# Mutating a nanobody against a heme oxygenase

The starting design was a 125-residue nanobody (VHH) directed at a biliverdin-producing heme oxygenase from an unclassified Qipengyuania. All structures and binding outcomes here were predicted by computation, and none was measured in an assay.

Target sequence: MALGDGYAEFLSIQYRARVPIEAWLERSASEVTVPRQTPLIARDLAELGIDVPTDLDGFEPDDMREALGICWTLAGSSMGNRAILMQRRKRGLDQANRFLCDPAMPAAWSRLRPVLETPTDETTAHNALRGAMRTFDRFLGLARREEMQIAA

Starting design: QVQLVESGGGSVQAGGSLRLSCAASGSISDFLTVGWFRQAPGKEREGVAALSLRKGSAYYADSVKGRFTVSLDNAKNTVYLQMNSLKPEDTALYYCAASSKLVLNLFDPSQYQYWGQGTQVTVSA

A model of the two together, with the target as the first chain:
């Protein structure tokens, strides 16, 4: 990721990926959820003078048990955010770091770990895996699409 | 130990309204979720509405959406189920339930630890 040039694109990809996911988690009848981060991303993009993306693909998991894997993937991403934050701070880049600094997502991870480490039935494990893969594939697909648009 | 007590059941004609109450003997803020379930004779207990205290959101079964509303009065430690436009098929014994643990499916009765004794709702044609 290039310093400065790639950060706004990174945030835009995060926003595109996360808005529909957060909407689905909100309407699903499950206590398995994570804090919304897209308001933080929107504020960061505004500080950078970048409009939030508006053309958002849908996100429709087949089973509410996918929420466990979806949330695991979103919460696990906080490990990458910390590394990016540390690199930016080393270079004095203190603007637009609300998403990277979010303390709520690491706290959510602490609550999810015991659930994920507890043995569960085969159907729940299967759907959790599907949710994680669906979420990862969404981020990857959006990153690939953004790269093609820049190259064109 | 927290105890849940339902009230407000009764008989009403189709199209009518009832408001059920679920009073908790302890602090309702100690729960993550409060759910309303119902059981008609010969049928399995089914979830009709749930309130996630952590998410601050209410959830409804498709069969009652737009007709039922769940709400919380923290000061009275009471959860309400407002039932409007009642139909004969809403006739059932209604239960309040609560969970202090994470609930993966809010309409799954097996995930709730605390239960009231139920209040009967009868809707005449």
């Amino acid at each position: 990721m290039a310093l400065g040039d790639g950060y706004a694109e990174f945030l835009s990809i995060q926003y595109r990926a996360r808005v529909p996911i957060e909407a689905w988690l909100e309407r699903s009848a499950s206590e398995v959820t994570v804090p919304r981060q897209t308001p933080l991303i929107a504020r960061d993009l505004a500080e950078l003078g970048i409009d939030v993306p508006t053309d958002l693909d849908g996100f429709e998991p087949d089973d509410m048990r996918e929420a466990l894997g979806i949330c695991w993937t979103l919460a696990g991403s906080s490990m990458g955010n910390r590394a990016i934050l540390m690199q930016r701070r080393k270079r004095g880049l203190d603007q637009a770091n609300r998403f990277l600094c979010d303390p709520a997502m690491p706290a959510a991870w602490s609550r999810l770990r015991p659930v994920l480490e507890t043995p569960t039935d085969e159907t729940t494990a299967h759907n959790a895996l599907r949710g994680a893969m669906r979420t990862f594939d969404r981020f990857l697909g959006l990153a690939r699409r953004e790269e093609m648009q820049i190259a064109a | 130990q927290v105890q849940l007590v339902e009230s407000g059941g009764g008989s009403v004609q189709a199209g009518g309204s009832l408001r059920l109450s679920c009073a908790a003997s302890g602090s309702i803020s100690d729960f993550l979720t409060v759910g309303w379930f119902r059981q008609a004779p010969g049928k399995e207990r089914e979830g009709v509405a749930a309130l996630s205290l952590r998410k601050g959101s209410a959830y409804y079964a498709d069969s009652v959406k737009g007709r039922f509303t769940v709400s919380l009065d923290n000061a009275k430690n009471t959860v309400y189920l407002q039932m409007n436009s009642l139909k004969p098929e809403d006739t059932a014994l209604y239960y309040c339930a609560a969970s202090s643990k994470l609930v993966l499916n809010l309409f799954d009765p097996s995930q709730y630890q605390y239960w009231g004794q139920g209040t009967q709702v009868t809707v005449s044609a």

Residues are numbered sequentially along each chain, without an antibody numbering scheme. The nanobody sat around a target loop running from Ser28 to Thr33. Its own Thr33, in the first binding loop (CDR1), joined Ser52 and Arg54 of CDR2 in hydrogen bonding to target Glu31, while its Lys55 and Tyr59 bonded to nearby target backbone. CDR3, from Leu102 to Phe107, lay along the same loop and reached target Met64, Arg65 and Val115.

## Candidate 1: R54Y and L106R

The takeaway for R54Y with L106R: predicted binding deteriorated sharply from the starting design. Binder Arg54 had formed a salt bridge with target Glu31 and bonded to its backbone, while binder Leu106 had rested against target Ala29 and Ser30.

The variant could not be placed reliably. A rigid ring at 54 or a charge at 106 may have been hard to accommodate, but their effects could not be separated. Neither was kept.

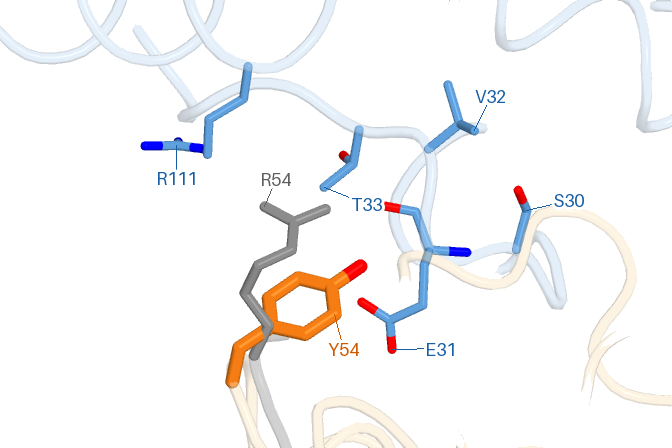
R54Y laid onto the earlier pose near target Glu31 and Arg111, with the old side chain gray, the new one orange and target residues blue. These views use one predicted model apiece and draw its polar contacts as dashes; the text goes by what most predictions agree on, which may be fewer bonds.

## Candidate 2: T33Y and L104V

T33Y and L104V in the binder greatly weakened predicted binding relative to the start. Binder Thr33 had hydrogen bonded to target Glu31, and binder Leu104 had touched target Val32 and Arg65. No dependable pose emerged. Tyrosine might have crowded the glutamate, or the shorter valine might have fallen short of its neighbours.

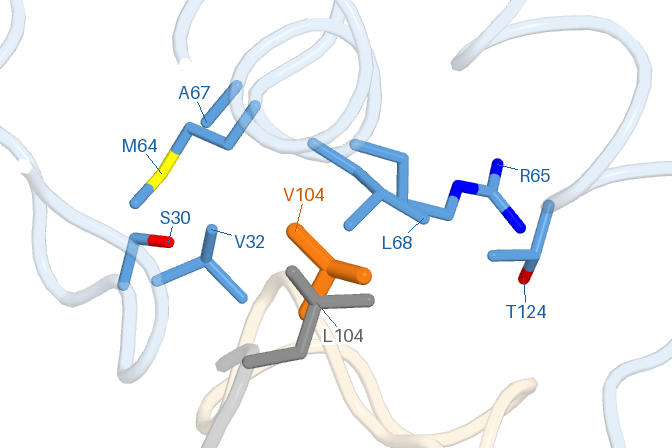
L104V beside target Val32, Arg65 and Leu68.

## Candidate 3: Y59F and L104W

The variant carrying Y59F and L104W underperformed the starting design in modelled binding by a wide margin. Binder Tyr59 had bonded to the backbone of target Glu26, and phenylalanine lacks the hydroxyl suited to that job. Tryptophan also needs much more room than leucine had occupied beside target Val32 and Arg65. With the new pose uncertain, either explanation remained possible.

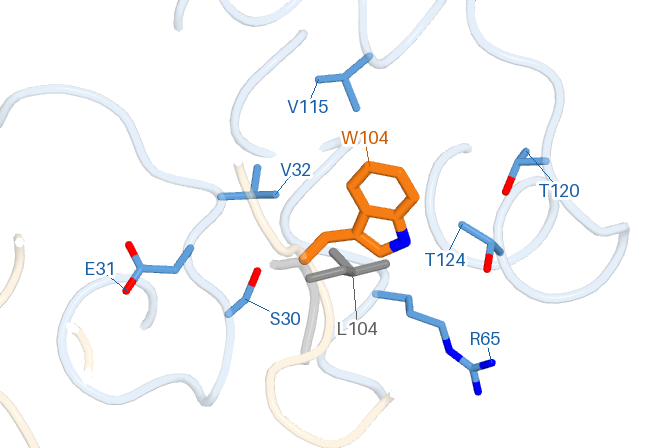
L104W among target Val32, Arg65, Val115 and Thr124.

## Candidate 4: V103Y

For V103Y, the result was a steep fall in predicted binding from the start. Binder Val103 had made a backbone-to-backbone hydrogen bond with target Glu31. Tyrosine has the same backbone atoms, so that contact did not explain the loss, and no trustworthy pose was available to inspect. Valine favors an extended backbone, which may have helped align the bond.

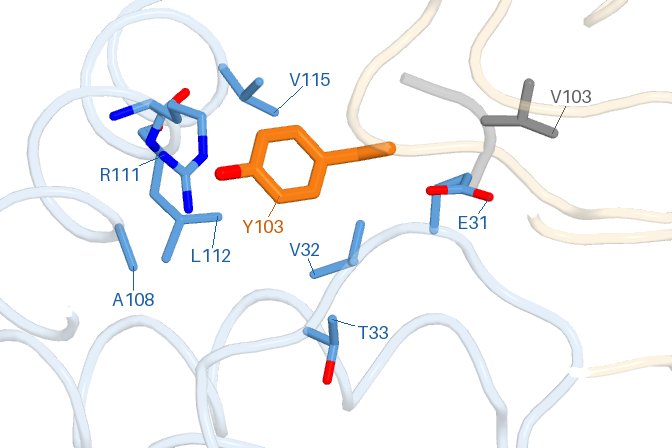
V103Y overlaid on the earlier pose, near target Glu31, Arg111 and Val115.

## Candidate 5: L106G

Removing a binder side chain with L106G left computed binding far weaker than at the start. Leu106 had bonded through its backbone to target Ala29 and lain against Ala29 and Ser30. Glycine offers little packing surface and makes a loop more flexible, both plausible reasons why the variant had no clear placement.

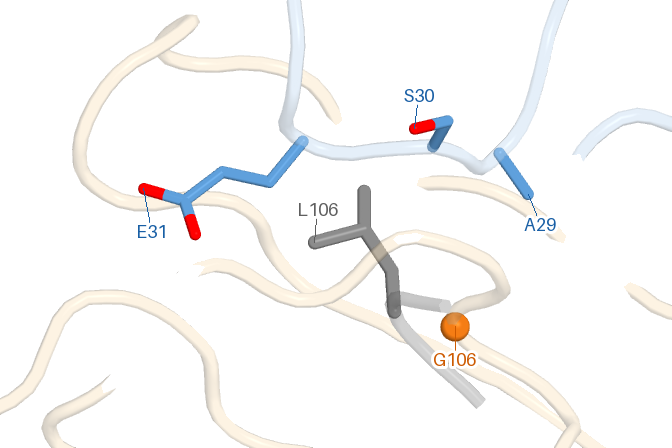
L106G next to target Ala29, Ser30 and Glu31.

## Candidate 6: L104I

The L104I variant outperformed the starting design in predicted binding and became the best design so far. Binder Ile104 kept the backbone hydrogen bond to target Ser30 and the contact with Arg65, but no longer touched Val32. Elsewhere, binder Arg54 lost its salt bridge to target Glu31.

These losses did not explain the gain. Isoleucine is leucine's size but branches closer to the backbone, so it may have suited the shape of CDR3 better.

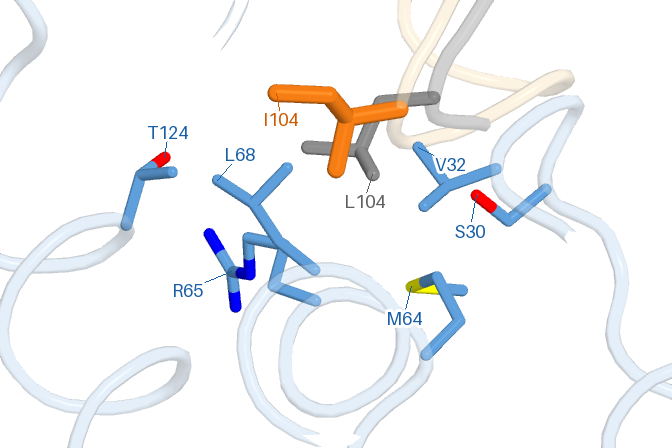
L104I with target Ser30, Val32, Arg65 and Leu68.

## Candidate 7: T33D and R54M

The verdict on T33D with R54M: expected binding dropped far below that of the L104I design. Both original binder residues had hydrogen bonded to target Glu31. Aspartate would bring a negative charge toward that glutamate, and methionine's side chain cannot donate a hydrogen bond. Either could have hurt, although no reliable structure showed how.

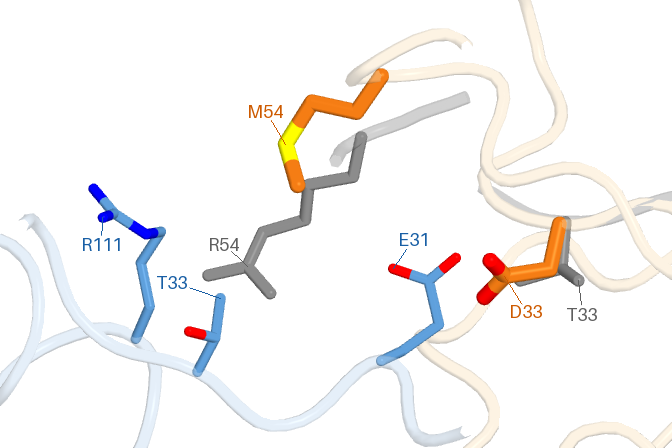
R54M and T33D superimposed on the earlier pose, beside target Glu31, Thr33 and Arg111.

## Candidate 8: K55R

K55R in the binder severely weakened predicted binding compared with the best design so far. Lys55 had hydrogen bonded to the backbone of target Leu25, Ser28 and Ser30, whereas the arginine variant gave no convincing pose. Lysine's compact charged tip can sit among converging carbonyl oxygens. Arginine's broad, flat group probably fitted that arrangement poorly despite carrying the same charge.

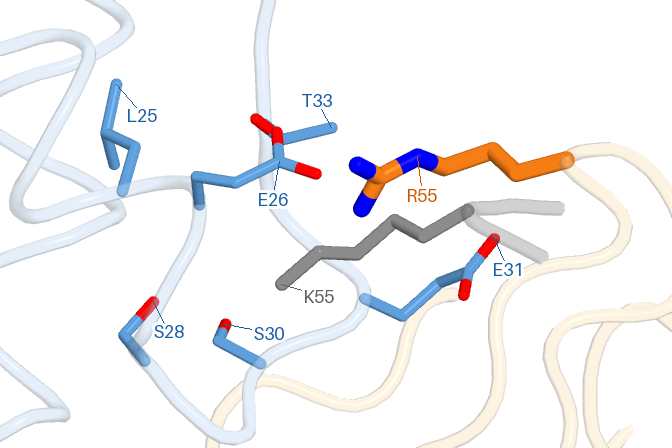
K55R near target Leu25, Ser28 and Ser30.

## Candidate 9: Y59N

The Y59N variant's modelled binding fell well short of the best design so far. Binder Tyr59 had bonded to the backbone of target Glu26 and covered Arg27, Ser28 and Ala29. Asn59 bonded to the target's Ser28 backbone instead and packed only against Ala29.

Binder Ser57 also lost a hydrogen bond to target Glu26, while binder Lys55 gained contact with target Glu31. The new contacts apparently could not make up for the lost bond and the ring's broad surface.

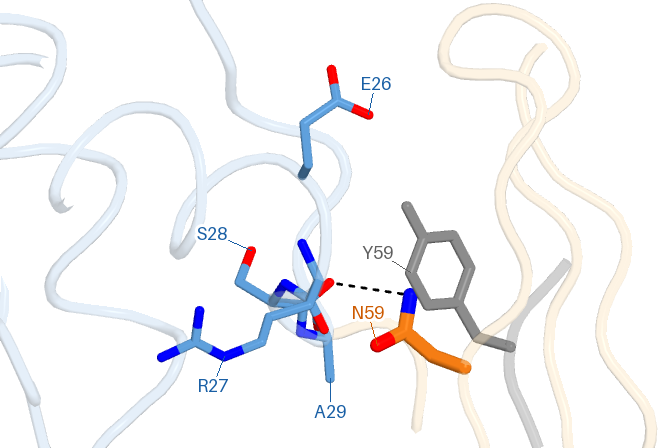
Y59N alongside target Glu26, Arg27, Ser28 and Ala29.

## Candidate 10: F107N

The takeaway for F107N: predicted binding deteriorated greatly against the best design so far. Binder Phe107 had leaned on target Ala29. Small, polar asparagine was probably a poor cover for alanine's methyl group, though the variant's placement was too uncertain to confirm this.

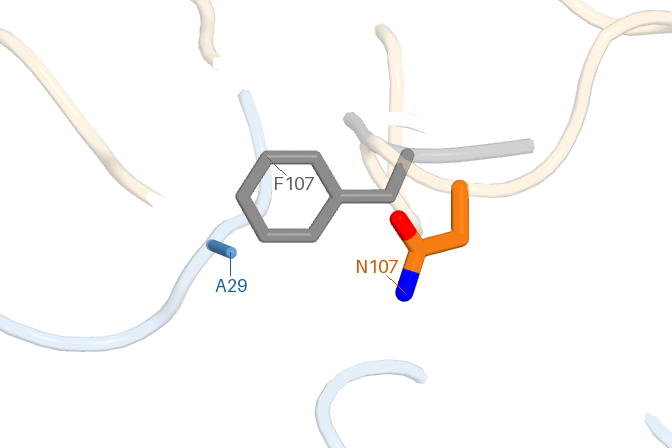
F107N laid onto the earlier pose beside target Ala29.

## Candidate 11: L106F

L106F in the binder left computed binding about where it was. Like leucine in the L104I design, Phe106 bonded through its backbone to target Ala29 and touched Ala29, Ser30 and Glu31. The salt bridge from binder Arg54 to target Glu31 returned without a net benefit. The position seemed to tolerate a larger hydrophobic group, but the mutation was not carried forward.

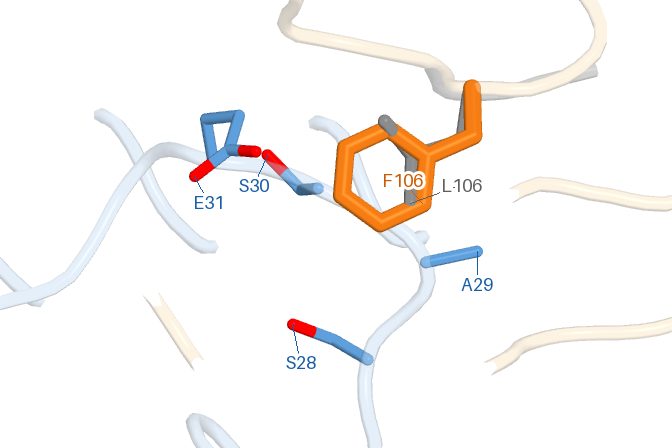
L106F against target Ala29, Ser30 and Glu31.

## Candidate 12: K55H and I104Q

The variant with K55H and I104Q trailed far behind the best design so far in predicted binding, and its pose was unresolved. Histidine is shorter than lysine and usually neutral, so it may have missed the backbone of target Leu25, Ser28 and Ser30. Glutamine put a polar amide where isoleucine had packed against target Arg65. Either or both could have caused the loss.

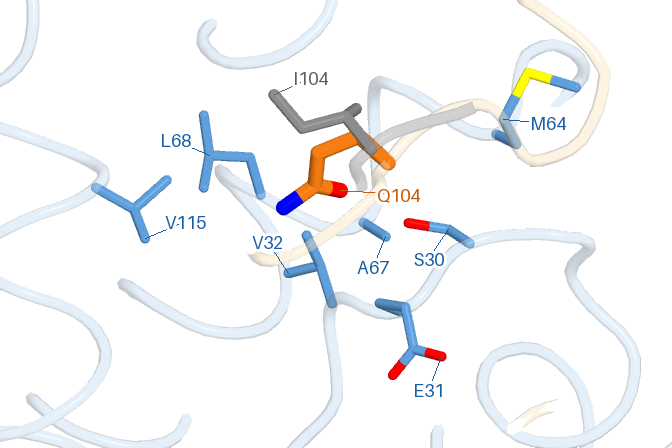
I104Q overlaid on the earlier pose, among target Ser30, Val32, Leu68 and Val115.

## Candidate 13: R54Q and F107Y

For R54Q with F107Y, the result was improved predicted binding, and both joined L104I in the best design so far. Binder Arg54 had bonded to the backbone of target Glu31 but sat near the like charge of target Arg111. Neutral Gln54 kept that bond, added hydrogen bonding to the glutamate's side chain and presumably relieved the repulsion.

Binder Tyr107 retained the contact with target Ala29 and also reached Met64. Both changes looked useful, but neither was tested alone.

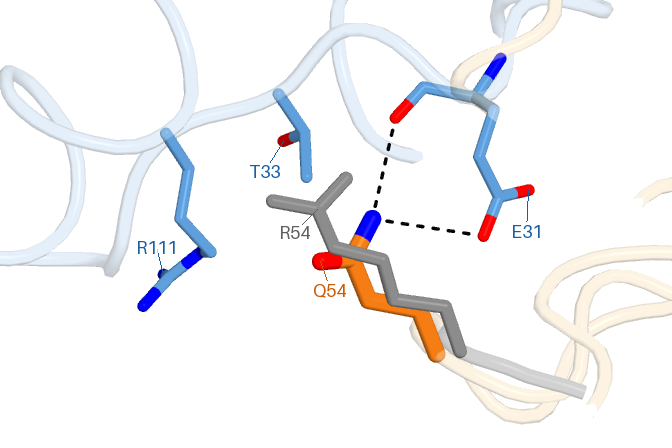
R54Q beside target Glu31, Thr33 and Arg111.

## Candidate 14: L106M

L106M in the binder strengthened predicted binding further and was added to the best design so far. Met106 preserved the backbone bond to target Ala29 and the packing against Ala29 and Ser30. It also reached target Glu31, a contact leucine had lost in the preceding step.

Phenylalanine had touched Glu31 too, without a gain in an earlier background, so the benefit may have come from how closely flexible methionine followed the loop.

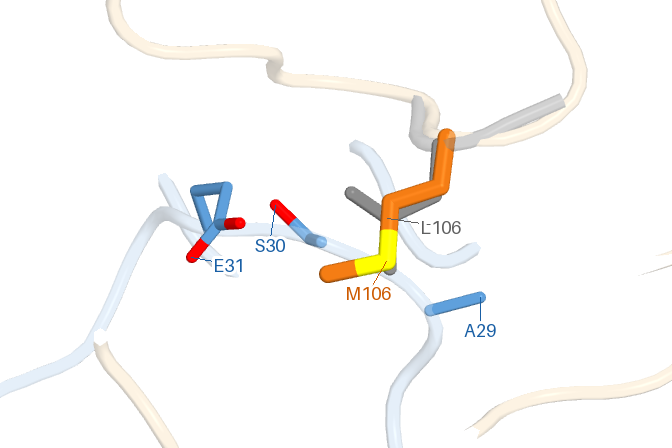
L106M along target Ala29, Ser30 and Glu31.

## Candidate 15: T33S

The T33S variant underperformed the best design so far in modelled binding and was set aside. Serine, like threonine at this binder position, both hydrogen bonded to and touched target Glu31, so the contacts did not account for the decline. Threonine's extra methyl group may have helped orient the hydroxyl.

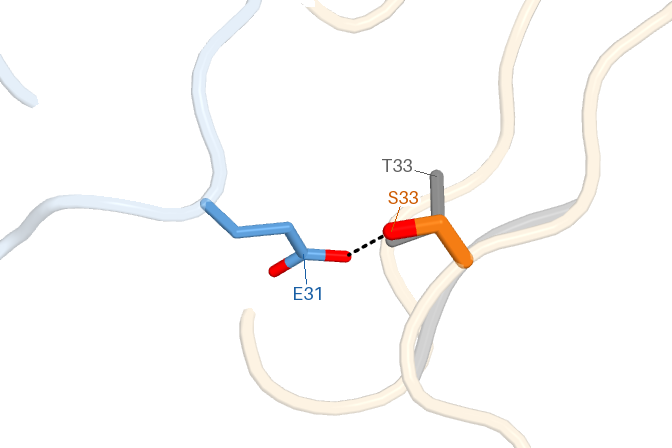
T33S in the binder next to target Glu31.

## Candidate 16: L32P and K55N

The verdict on L32P with K55N: expected binding was far poorer than in the best design so far. Binder Leu32 had only grazed target Glu31, but proline can distort a loop even from its margin. Asparagine lacked the reach and charge that binder Lys55 had brought to the target backbone. No credible pose emerged to distinguish these possibilities.

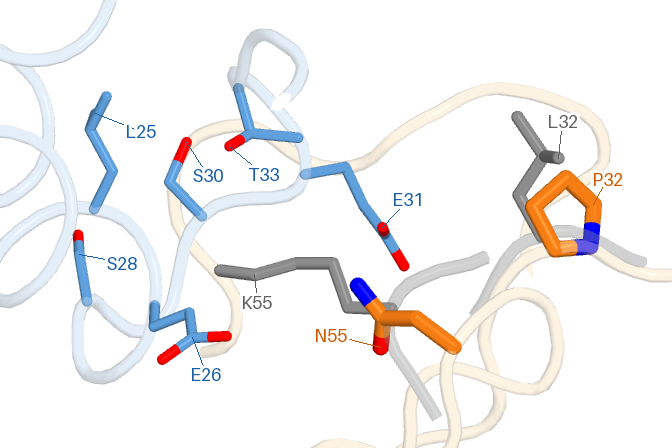
K55N and L32P superimposed on the earlier pose, near target Leu25, Ser28, Ser30 and Glu31.

## Candidate 17: I104F

I104F in the binder weakened predicted binding relative to the best design so far and was not kept. By this stage, Ile104 nestled against target Arg65, Leu68 and Val115. Phe104 held the backbone bond to target Ser30 and the contacts with Leu68 and Val115, but traded Arg65 for Val32 and Thr124. The ring's wider reach may have come at the cost of a snug fit.

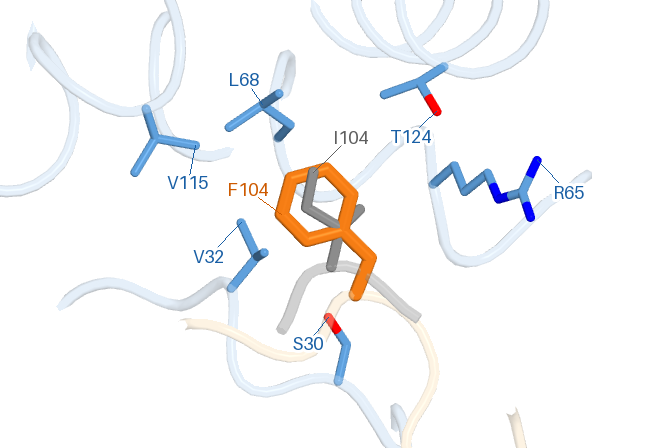
I104F among target Val32, Arg65, Leu68, Val115 and Thr124.

## The final design: R54Q, L104I, L106M and F107Y

Candidate 14 was the best overall, with far better predicted binding than the start and a confidently modelled interface.

Final sequence: QVQLVESGGGSVQAGGSLRLSCAASGSISDFLTVGWFRQAPGKEREGVAALSLQKGSAYYADSVKGRFTVSLDNAKNTVYLQMNSLKPEDTALYYCAASSKLVINMYDPSQYQYWGQGTQVTVSA

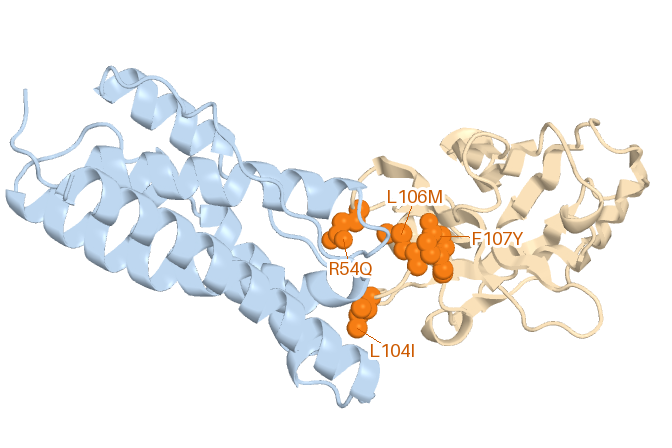
The whole final complex, with the target pale blue, the binder pale orange and the side chains of R54Q, L104I, L106M and F107Y as orange spheres.

## What this target wants from a binder

The predictions favored a binder that gripped the target's Ser28 to Thr33 loop with precise hydrogen bonds and hydrophobic packing. Around target Glu31, they favored neutral polar side chains: binder Thr33, Ser52 and Gln54, although Ser52 was never varied and Gln54 arrived together with Tyr107. Binder Lys55 and Tyr59 engaged the target backbone, and every candidate replacing either was predicted to bind far worse.

In the binder's CDR3, the predictions favored valine at 103, isoleucine at 104, methionine at 106 and an aromatic ring at 107. Single mutations argued against tyrosine at 103, phenylalanine at 104, glycine at 106 and asparagine at 59 or 107. Even K55R and T33S lowered predicted binding, suggesting that this site needed a side chain's shape to match as well as its chemistry.